The target is pyrimidine dimer DNA glycosylase from Bacillota.

Target sequence: MRLWHQDIIELLPRQQLLGQHRECCALRGNGWGRKHETVDYVFRYSPYRLFAYHQLVMEEMMERGYRVSKEWLIAEYRGMKCPRYDTLNPVDLETPIYPEHNQDYLQECLWNLKAKGIDLPINKIK

Starting nanobody, numbered sequentially along its chain: QVQLQESGGGLVQAGGSLRLSCVASGREEDIKFLVWFRQAPGKERKFVAAILKGYTAYAESVKGRFTISRDNAKNTVHLQMNSLKPEDTAVYYCHSRGSSYVYNYWGKGTQVTVSS

Predicted structure:
């Protein structure tokens, strides 16, 4: 489980994009705060940042014509099996949404995908 | 930088209607995701409604009474508020994230006051 660097979301193959959506759903719900080496930094920030990251994933899915359950557009929504937040205060976001999504992390993500036989078109990374 | 400007707030009697607008201006005109939040006095901001690529979602407290819509030609998002209740009294903010790599934008808010 990991959050792919936000700059490669638009380039992910279908399976990785759909997988990222499922992982965002899990992390927004009962997966929040559960120790996991690759995503522990996510829990050090407001959950609103995860909602913002998930929006990037859902936006790309919608651009490709993939189905998205509209409830995930609700900031407080945490899935059918997890009670919603009473409120989820928006916070000011920076670019990138997580400072851990830096150039070193981008290279780590590209290497991880390449090890799986996935070569992204690096000339299209914004 | 994108600027967001809300309009359409005011004083209305319970049961009445208002139509809020959020106009985006500036260099970042590709606003794809827009959320209305509201903040009652002494309370935290609460989600009201969102629109992304034609998908809409609503807080349970406003479902069936409020309708969010987008006018792509004018880069404007509307919030039609019907059957207003005193509990809807708040400052309403539009909030948008621009293209995938752009900083968050907030409007200055528009006051909605619903008298009993």
């Amino acid at each position: 489980m990991r959050l792919w660097h936000q700059d490669i979301i638009e380039l992910l193959p279908r399976q990785q994009l759909l997988g990222q959506h499922r992982e965002c759903c899990a992390l927004r719900g009962n997966g929040w705060g559960r120790k996991h080496e690759t995503v522990d930094y996510v829990f050090r920030y407001s959950p609103y940042r995860l909602f913002a990251y998930h929006q990037l994933v859902m936006e790309e899915m919608m651009e490709r014509g993939y189905r998205v359950s509209k409830e995930w557009l609700i900031a407080e929504y945490r899935g059918m099996k997890c009670p919603r937040y009473d409120t989820l205060n928006p916070v000011d976001l920076e670019t990138p949404i997580y400072p851990e999504h830096n150039q070193d992390y981008l290279q780590e993500c590209l290497w991880n995908l390449k090890a799986k036989g996935i070569d992204l078109p690096i000339n299209k990374i914004k | 930088q994108v600027q967001l400007q809300e309009s359409g707030g005011g004083l209305v009697q319970a049961g009445g209607s208002l139509r809020l607008s959020c106009v985006a201006s500036g260099r970042e005109e590709d606003i794809k995701f827009l959320v209305w939040f509201r903040q009652a006095p002494g309370k935290e901001r609460k989600f009201v409604a969102a629109i992304l690529k034609g998908y809409t979602a609503y807080a349970e407290s406003v479902k069936g009474r409020f309708t969010i819509s987008r006018d792509n030609a004018k880069n404007t998002v509307h919030l039609q508020m019907n059957s207003l209740k005193p509990e809807d009294t708040a400052v309403y903010y539009c909030h948008s994230r621009g293209s995938s790599y752009v900083y968050n934008y907030w409007g200055k808010g528009t006051q909605v006051t619903v008298s009993s």

All structures and outcomes here are computed predictions, not measurements, and real binding may differ.

Four mutations are made to the binder: Phe33Leu, Leu52Pro, Tyr55Arg and Ser100Asp. The predicted outcome for binding is a steep decline. In the starting design, Phe33 rests against the target's Phe51 and Gln55, while Leu52 and Tyr55 in CDR2 share its Met62. The variant cannot be placed reliably on the target, so there are no new contacts to compare. The starting design remains the incumbent, the best so far and the basis for the next variant.

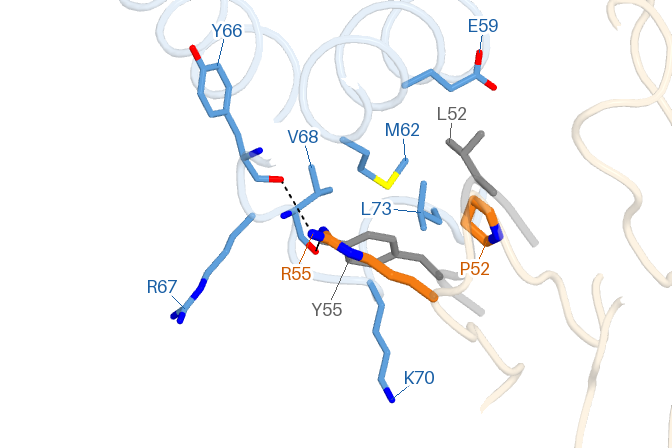
Tyr55Arg and Leu52Pro near target Glu59, Met62 and Leu73, with old side chains in gray, new ones in orange and target residues in blue. The close-ups each come from a single predicted structure, whose polar contacts are dashed; some don't hold up in repeat predictions, and the text doesn't count them.

Under Phe33Trp, Ala50Ser, Tyr101Leu and Asn104Leu, predicted affinity holds steady. Trp33 keeps the phenylalanine's partners, and position 50 stays marginal. Leu104 trades the target's Leu93 for Pro90, Val91 and Asp92, while Leu101 loses the tyrosine's contacts. Gains and losses may cancel, or each may matter little. None of the mutations is kept.

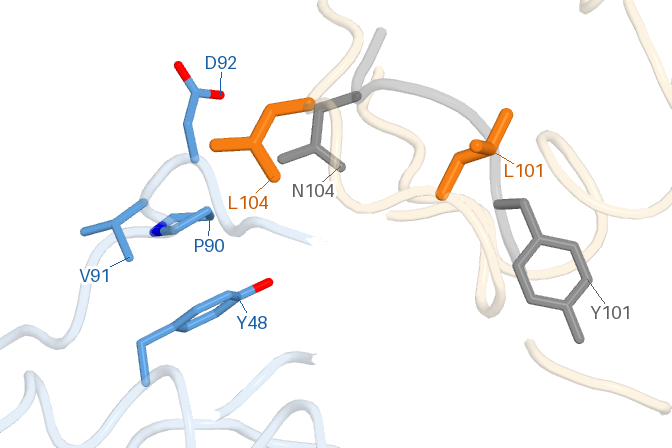
Tyr101Leu and Asn104Leu, with the old binder laid onto the new pose, and target Tyr48, Pro90, Val91 and Asp92.

Owing to Tyr55Arg alone, the modelled complex weakens sharply, and the mutation is dropped. The tyrosine lies against target Met62, whereas arginine yields no dependable binding arrangement. A charged group probably suits this greasy spot poorly, and could by itself account for the first variant's decline.

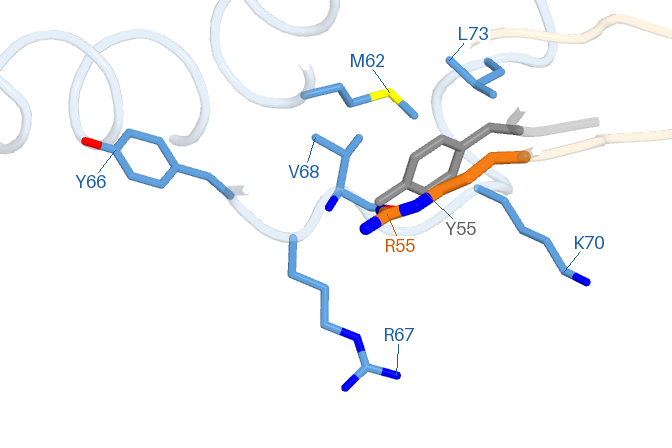
Tyr55Arg beside target Met62, Val68, Lys70 and Leu73.

The binder receives Tyr101Gln, and the expected outcome for binding is essentially no change. This CDR3 tyrosine touches the target's Asp7 and Lys126 and hydrogen bonds to its Glu10, while glutamine makes no lasting contact. Those interactions apparently contribute little, however convincing they look. The incumbent stays.

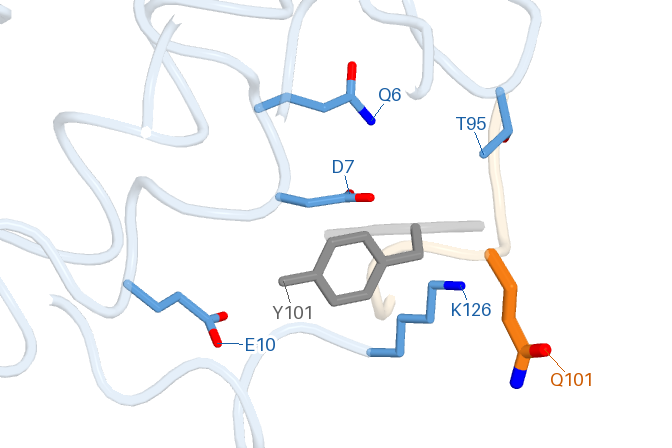
Tyr101Gln with target Asp7, Glu10 and Lys126.

Under Leu52Asp, Tyr58Ala, Arg97Trp and Asn104Arg, computed affinity goes far down. In the incumbent, Leu52 covers target Met62 and Leu73 beside Glu59, and Arg97 forms a salt bridge with that glutamate. The variant has no trustworthy placement and is discarded. Putting aspartate on a hydrophobic patch next to another acid is a plausible cause, but the mutations cannot be separated.

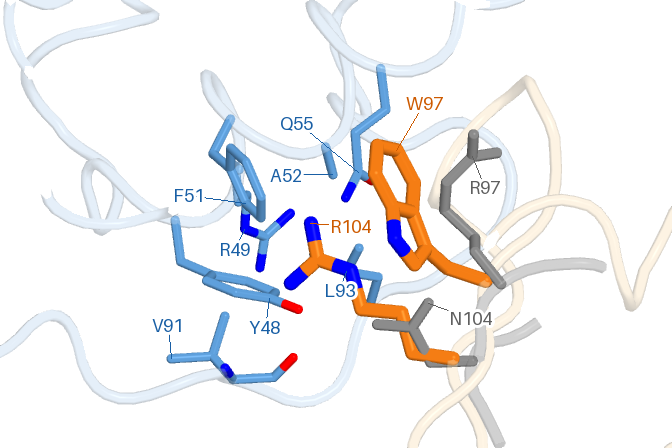
Arg97Trp and Asn104Arg laid onto the incumbent's pose, near target Tyr48, Gln55 and Leu93.

With Phe33Val, Leu52Pro, Tyr103Ile and Asn104Asp, the predicted complex weakens greatly. The incumbent's Tyr103 and Asn104 both lean on target Leu93, but where their replacements sit is uncertain, as is the whole binder's position. Proline may distort CDR2, although it is not tested alone. The incumbent stands.

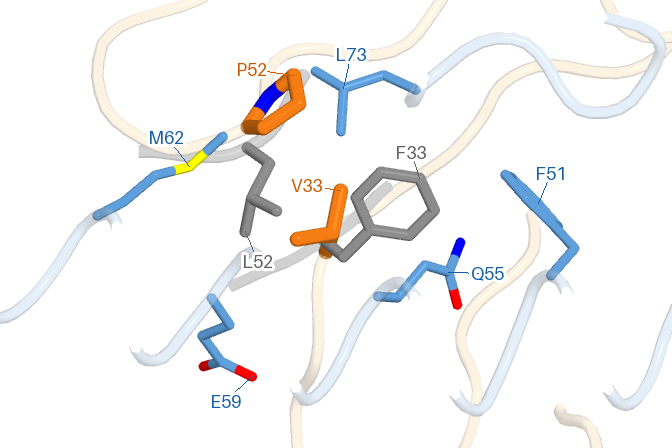
Leu52Pro and Phe33Val superimposed on the incumbent's pose, with target Phe51, Gln55, Met62 and Leu73.

A single mutation is made in CDR3: Asn104Met. The predicted outcome for binding is an improvement. Asparagine lies against only Leu93 of the target, whereas methionine also reaches Tyr48, Pro90 and Val91. Its longer, flexible side chain seems to fill this largely nonpolar site better, even though some packing elsewhere is lost. This variant becomes the incumbent.

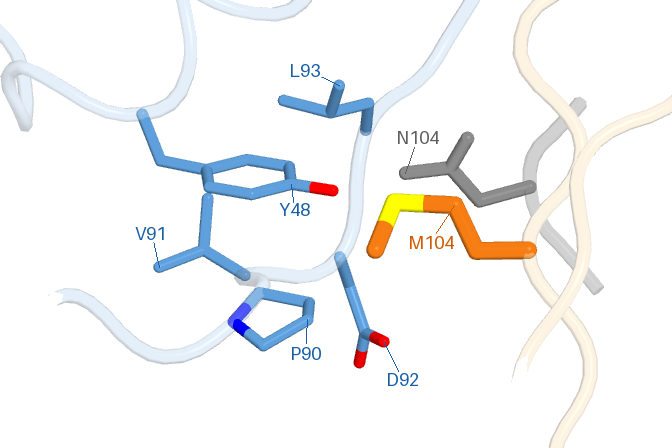
Asn104Met among target Tyr48, Pro90, Val91 and Leu93.

Under Tyr55Ala, expected affinity falls steeply. The incumbent's tyrosine spans target Met62 and Val68, while alanine reaches only Met62. A methyl group is probably too small to cover this patch, so avoiding a charge here is not enough. The tyrosine stays.

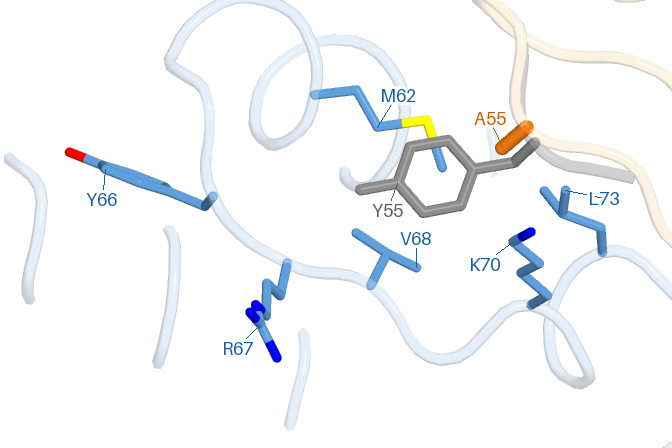
Tyr55Ala facing target Met62, Val68 and Leu73.

With Phe33Leu, Lys53Val, Arg97Leu and Ser100Lys, the modelled complex stays about as strong as before. Val53 gives up a salt bridge to target Glu63, and Lys100 gains one to target Glu10. Leu97 exchanges a hydrogen bond to target Gln55 for contact with Ala52, and Leu33 keeps the ring's partners. These exchanges may offset one another, and none is carried forward.

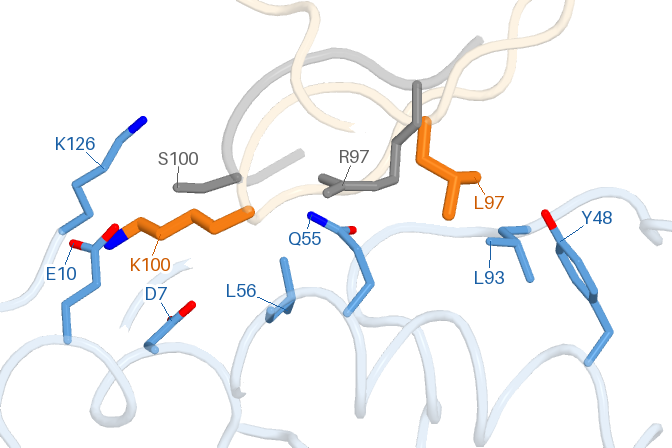
Arg97Leu and Ser100Lys with target Glu10, Gln55 and Lys126.

Arg97Leu is made on its own, and predicted binding shows no real change. The hydrogen bond to target Gln55 disappears, and leucine merely grazes that residue and its surroundings. The arginine's polar contact thus appears dispensable, but removing it brings no advantage, and the incumbent is retained.

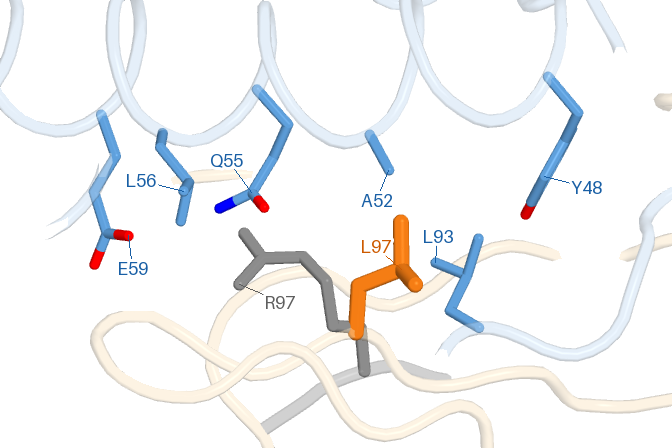
Arg97Leu near target Tyr48, Ala52 and Gln55.

Under Phe33His, Leu52Arg, Tyr58Asn and Val102Phe, computed affinity drops heavily. The incumbent sets Leu52 against target Met62 and Leu73, and Val102 against target Leu93 and Ile97. No credible complex emerges for the variant, which is set aside. Losing Leu52 again accompanies a collapse, which suggests that it matters, though other mutations are present each time.

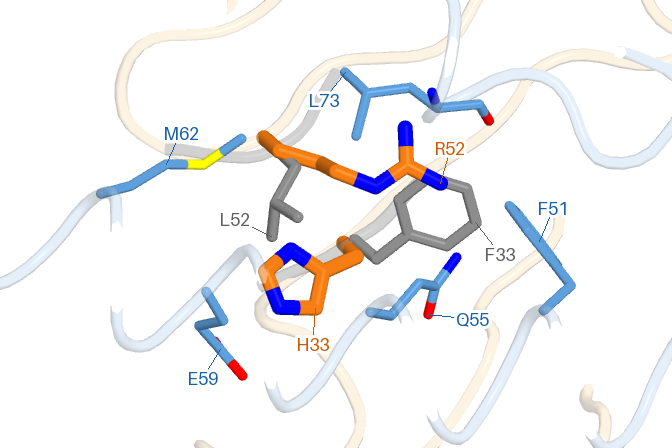
Leu52Arg and Phe33His laid onto the incumbent's pose, beside target Phe51, Glu59, Met62 and Leu73.

Owing to Tyr55Leu, the predicted complex strengthens. Leucine keeps the contacts with target Met62 and Val68 and adds Lys70 and Leu73. Nearby, the binder's Phe33 shifts from target Phe51 toward Met58 and Glu59. A branched hydrocarbon seems to fit this patch more snugly than tyrosine, with the reach that alanine lacks and without arginine's charge. The new incumbent carries Tyr55Leu and Asn104Met.

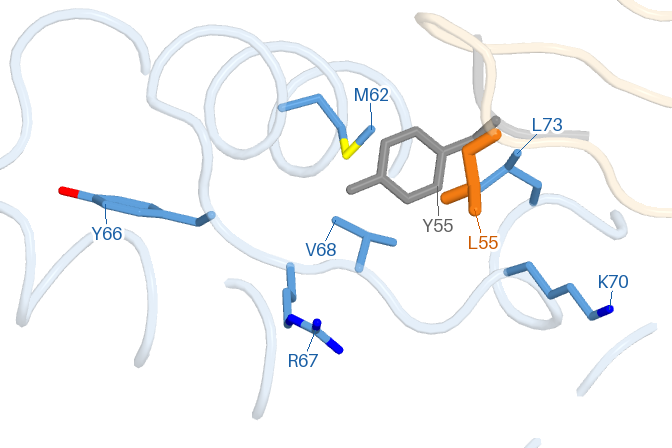
Tyr55Leu among target Met62, Val68, Lys70 and Leu73.

The binder takes Tyr101Trp, and the expected outcome is no appreciable change in binding. By now the tyrosine only brushes the target, and tryptophan finds no stable partner. Extra bulk presumably offers little at the fringe of the interface, and the mutation is not kept.

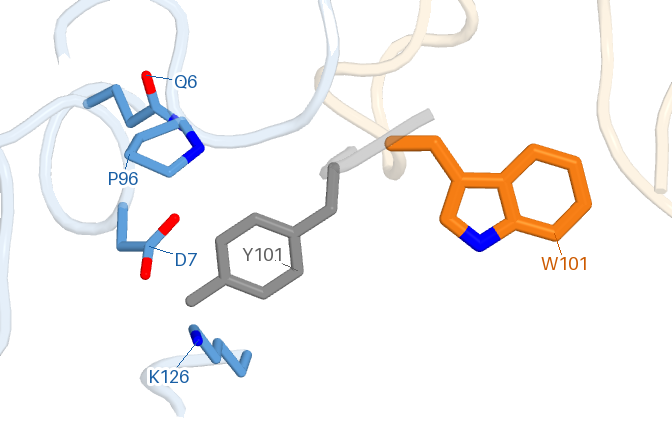
Tyr101Trp with target Gln6, Asp7 and Lys126.

Under Phe33Leu, modelled affinity stays level. The CDR1 phenylalanine meets target Gln55, Met58, Glu59 and Leu73, while leucine settles against Phe51 and Gln55. As Trp33 suggested earlier, this position seems to accept hydrophobic side chains of different sizes. The incumbent keeps Phe33.

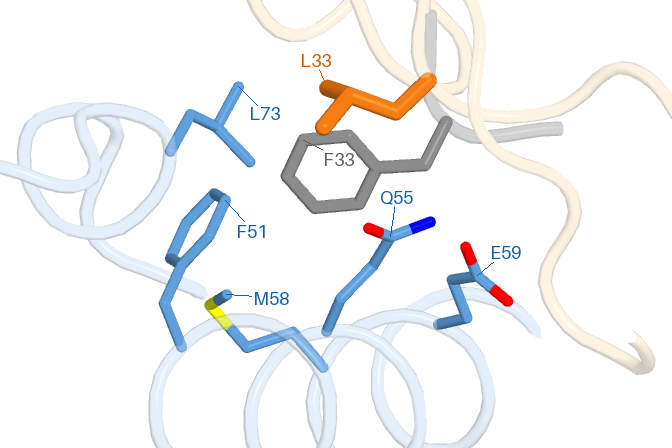
Phe33Leu beside target Phe51, Gln55 and Met58.

Owing to Leu55Trp, the computed complex weakens severely. Leucine nestles among target Met62, Val68, Lys70 and Leu73, but with tryptophan the binder has no convincing position. The double ring is probably too large, implying that shape matters here as well as hydrophobicity. Leu55 is retained.

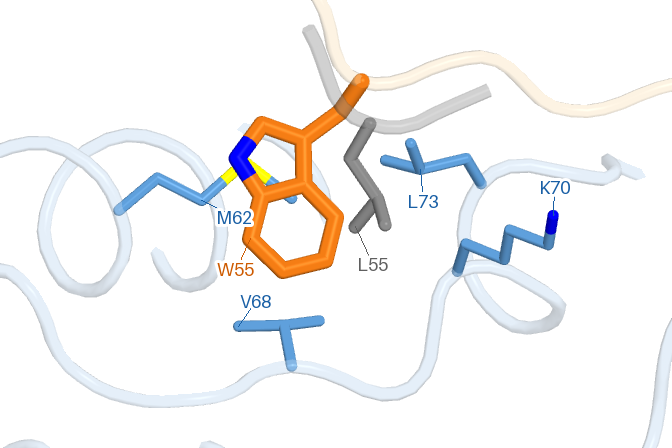
Leu55Trp with target Met62, Val68, Lys70 and Leu73.

The mutations Phe33Glu, Lys53Gly, Arg97Leu and Tyr103Lys are made together. The predicted outcome for binding is a decline. Glu33 loses the ring's packing, Gly53 lets go of target Met62 and Glu63, and Lys103 only skims the loop where tyrosine met target Glu94 and Thr95. Leu97 lies against target Phe51, Ala52 and Gln55 and was neutral alone, so the other mutations are likelier causes. The incumbent is unchanged.

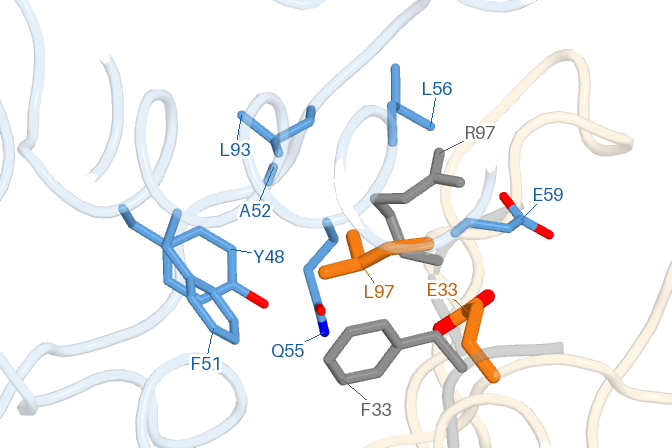
Arg97Leu and Phe33Glu near target Phe51, Ala52, Gln55 and Glu59.

Under Lys53Phe, Ser99Leu, Tyr101Thr and Met104Gln, predicted affinity goes up. Phe53 forgoes the salt bridge to target Glu63 and lies across that residue and Met62. Gln104 keeps methionine's contact with target Leu93 while hydrogen bonding to Tyr48 and the backbone of Val91, so it offers similar reach with a polar tip. Leu99 and Thr101 hardly engage the target. Positions 53 and 104 are therefore the likelier contributors, although neither mutation is isolated. All four are carried forward.

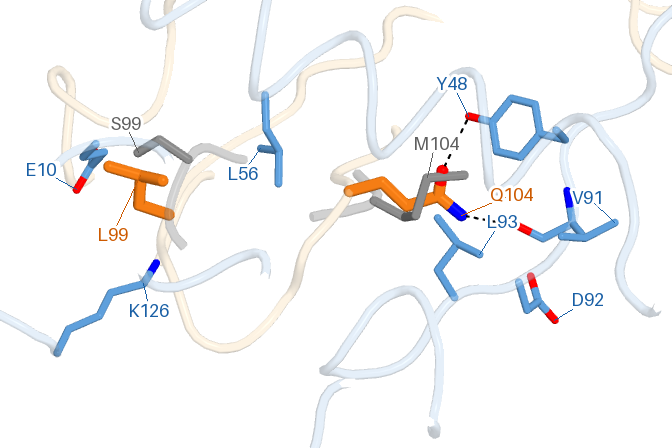
Met104Gln and Ser99Leu with target Tyr48, Leu56, Val91 and Leu93.

This variant is the best overall and is predicted to bind far better than the starting nanobody, from which it differs by Lys53Phe, Tyr55Leu, Ser99Leu, Tyr101Thr and Asn104Gln.

Final sequence: QVQLQESGGGLVQAGGSLRLSCVASGREEDIKFLVWFRQAPGKERKFVAAILFGLTAYAESVKGRFTISRDNAKNTVHLQMNSLKPEDTAVYYCHSRGLSTVYQYWGKGTQVTVSS

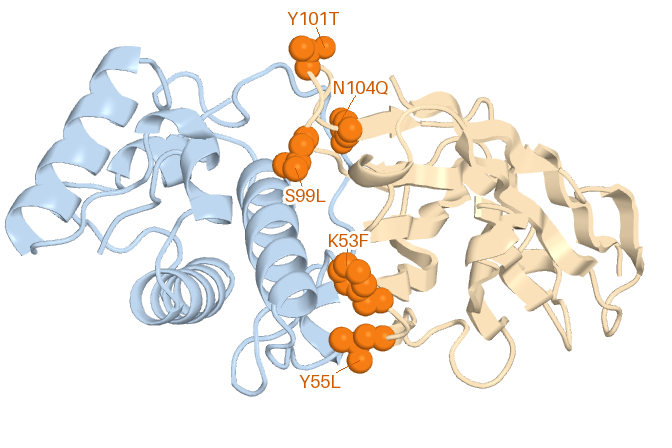
The whole final complex, with the target in pale blue, the binder in pale orange and side chains that differ from the start as orange spheres.

The predictions favor a binder that covers the target's Met62, Val68 and Leu73 with well-fitted hydrophobic side chains from CDR2. Binder position 55 does best with leucine and poorly with arginine, alanine or tryptophan. Leu52 appears worth preserving and phenylalanine fits at 53, though the evidence for both comes from combined mutations.

At binder position 104, they favor a long, uncharged side chain reaching target Tyr48, Val91 and Leu93: methionine helps alone, and glutamine adds hydrogen bonds in the best design. The framework, untested by mutation, also carries part of the modelled interface, with Phe37, Arg45 and Trp106 around target Pro90, and Phe47 along target Leu73 to Glu76.

Elsewhere the predictions allow more freedom. Binder position 33 accepts several hydrophobic residues, 97 takes arginine or leucine, and 101 seems to matter little. Proline or a charge at 52, a charge at 104, and a small or polar residue at 33 occur only in combinations predicted to bind worse, so they are prudent to avoid, even though none is shown to be harmful alone.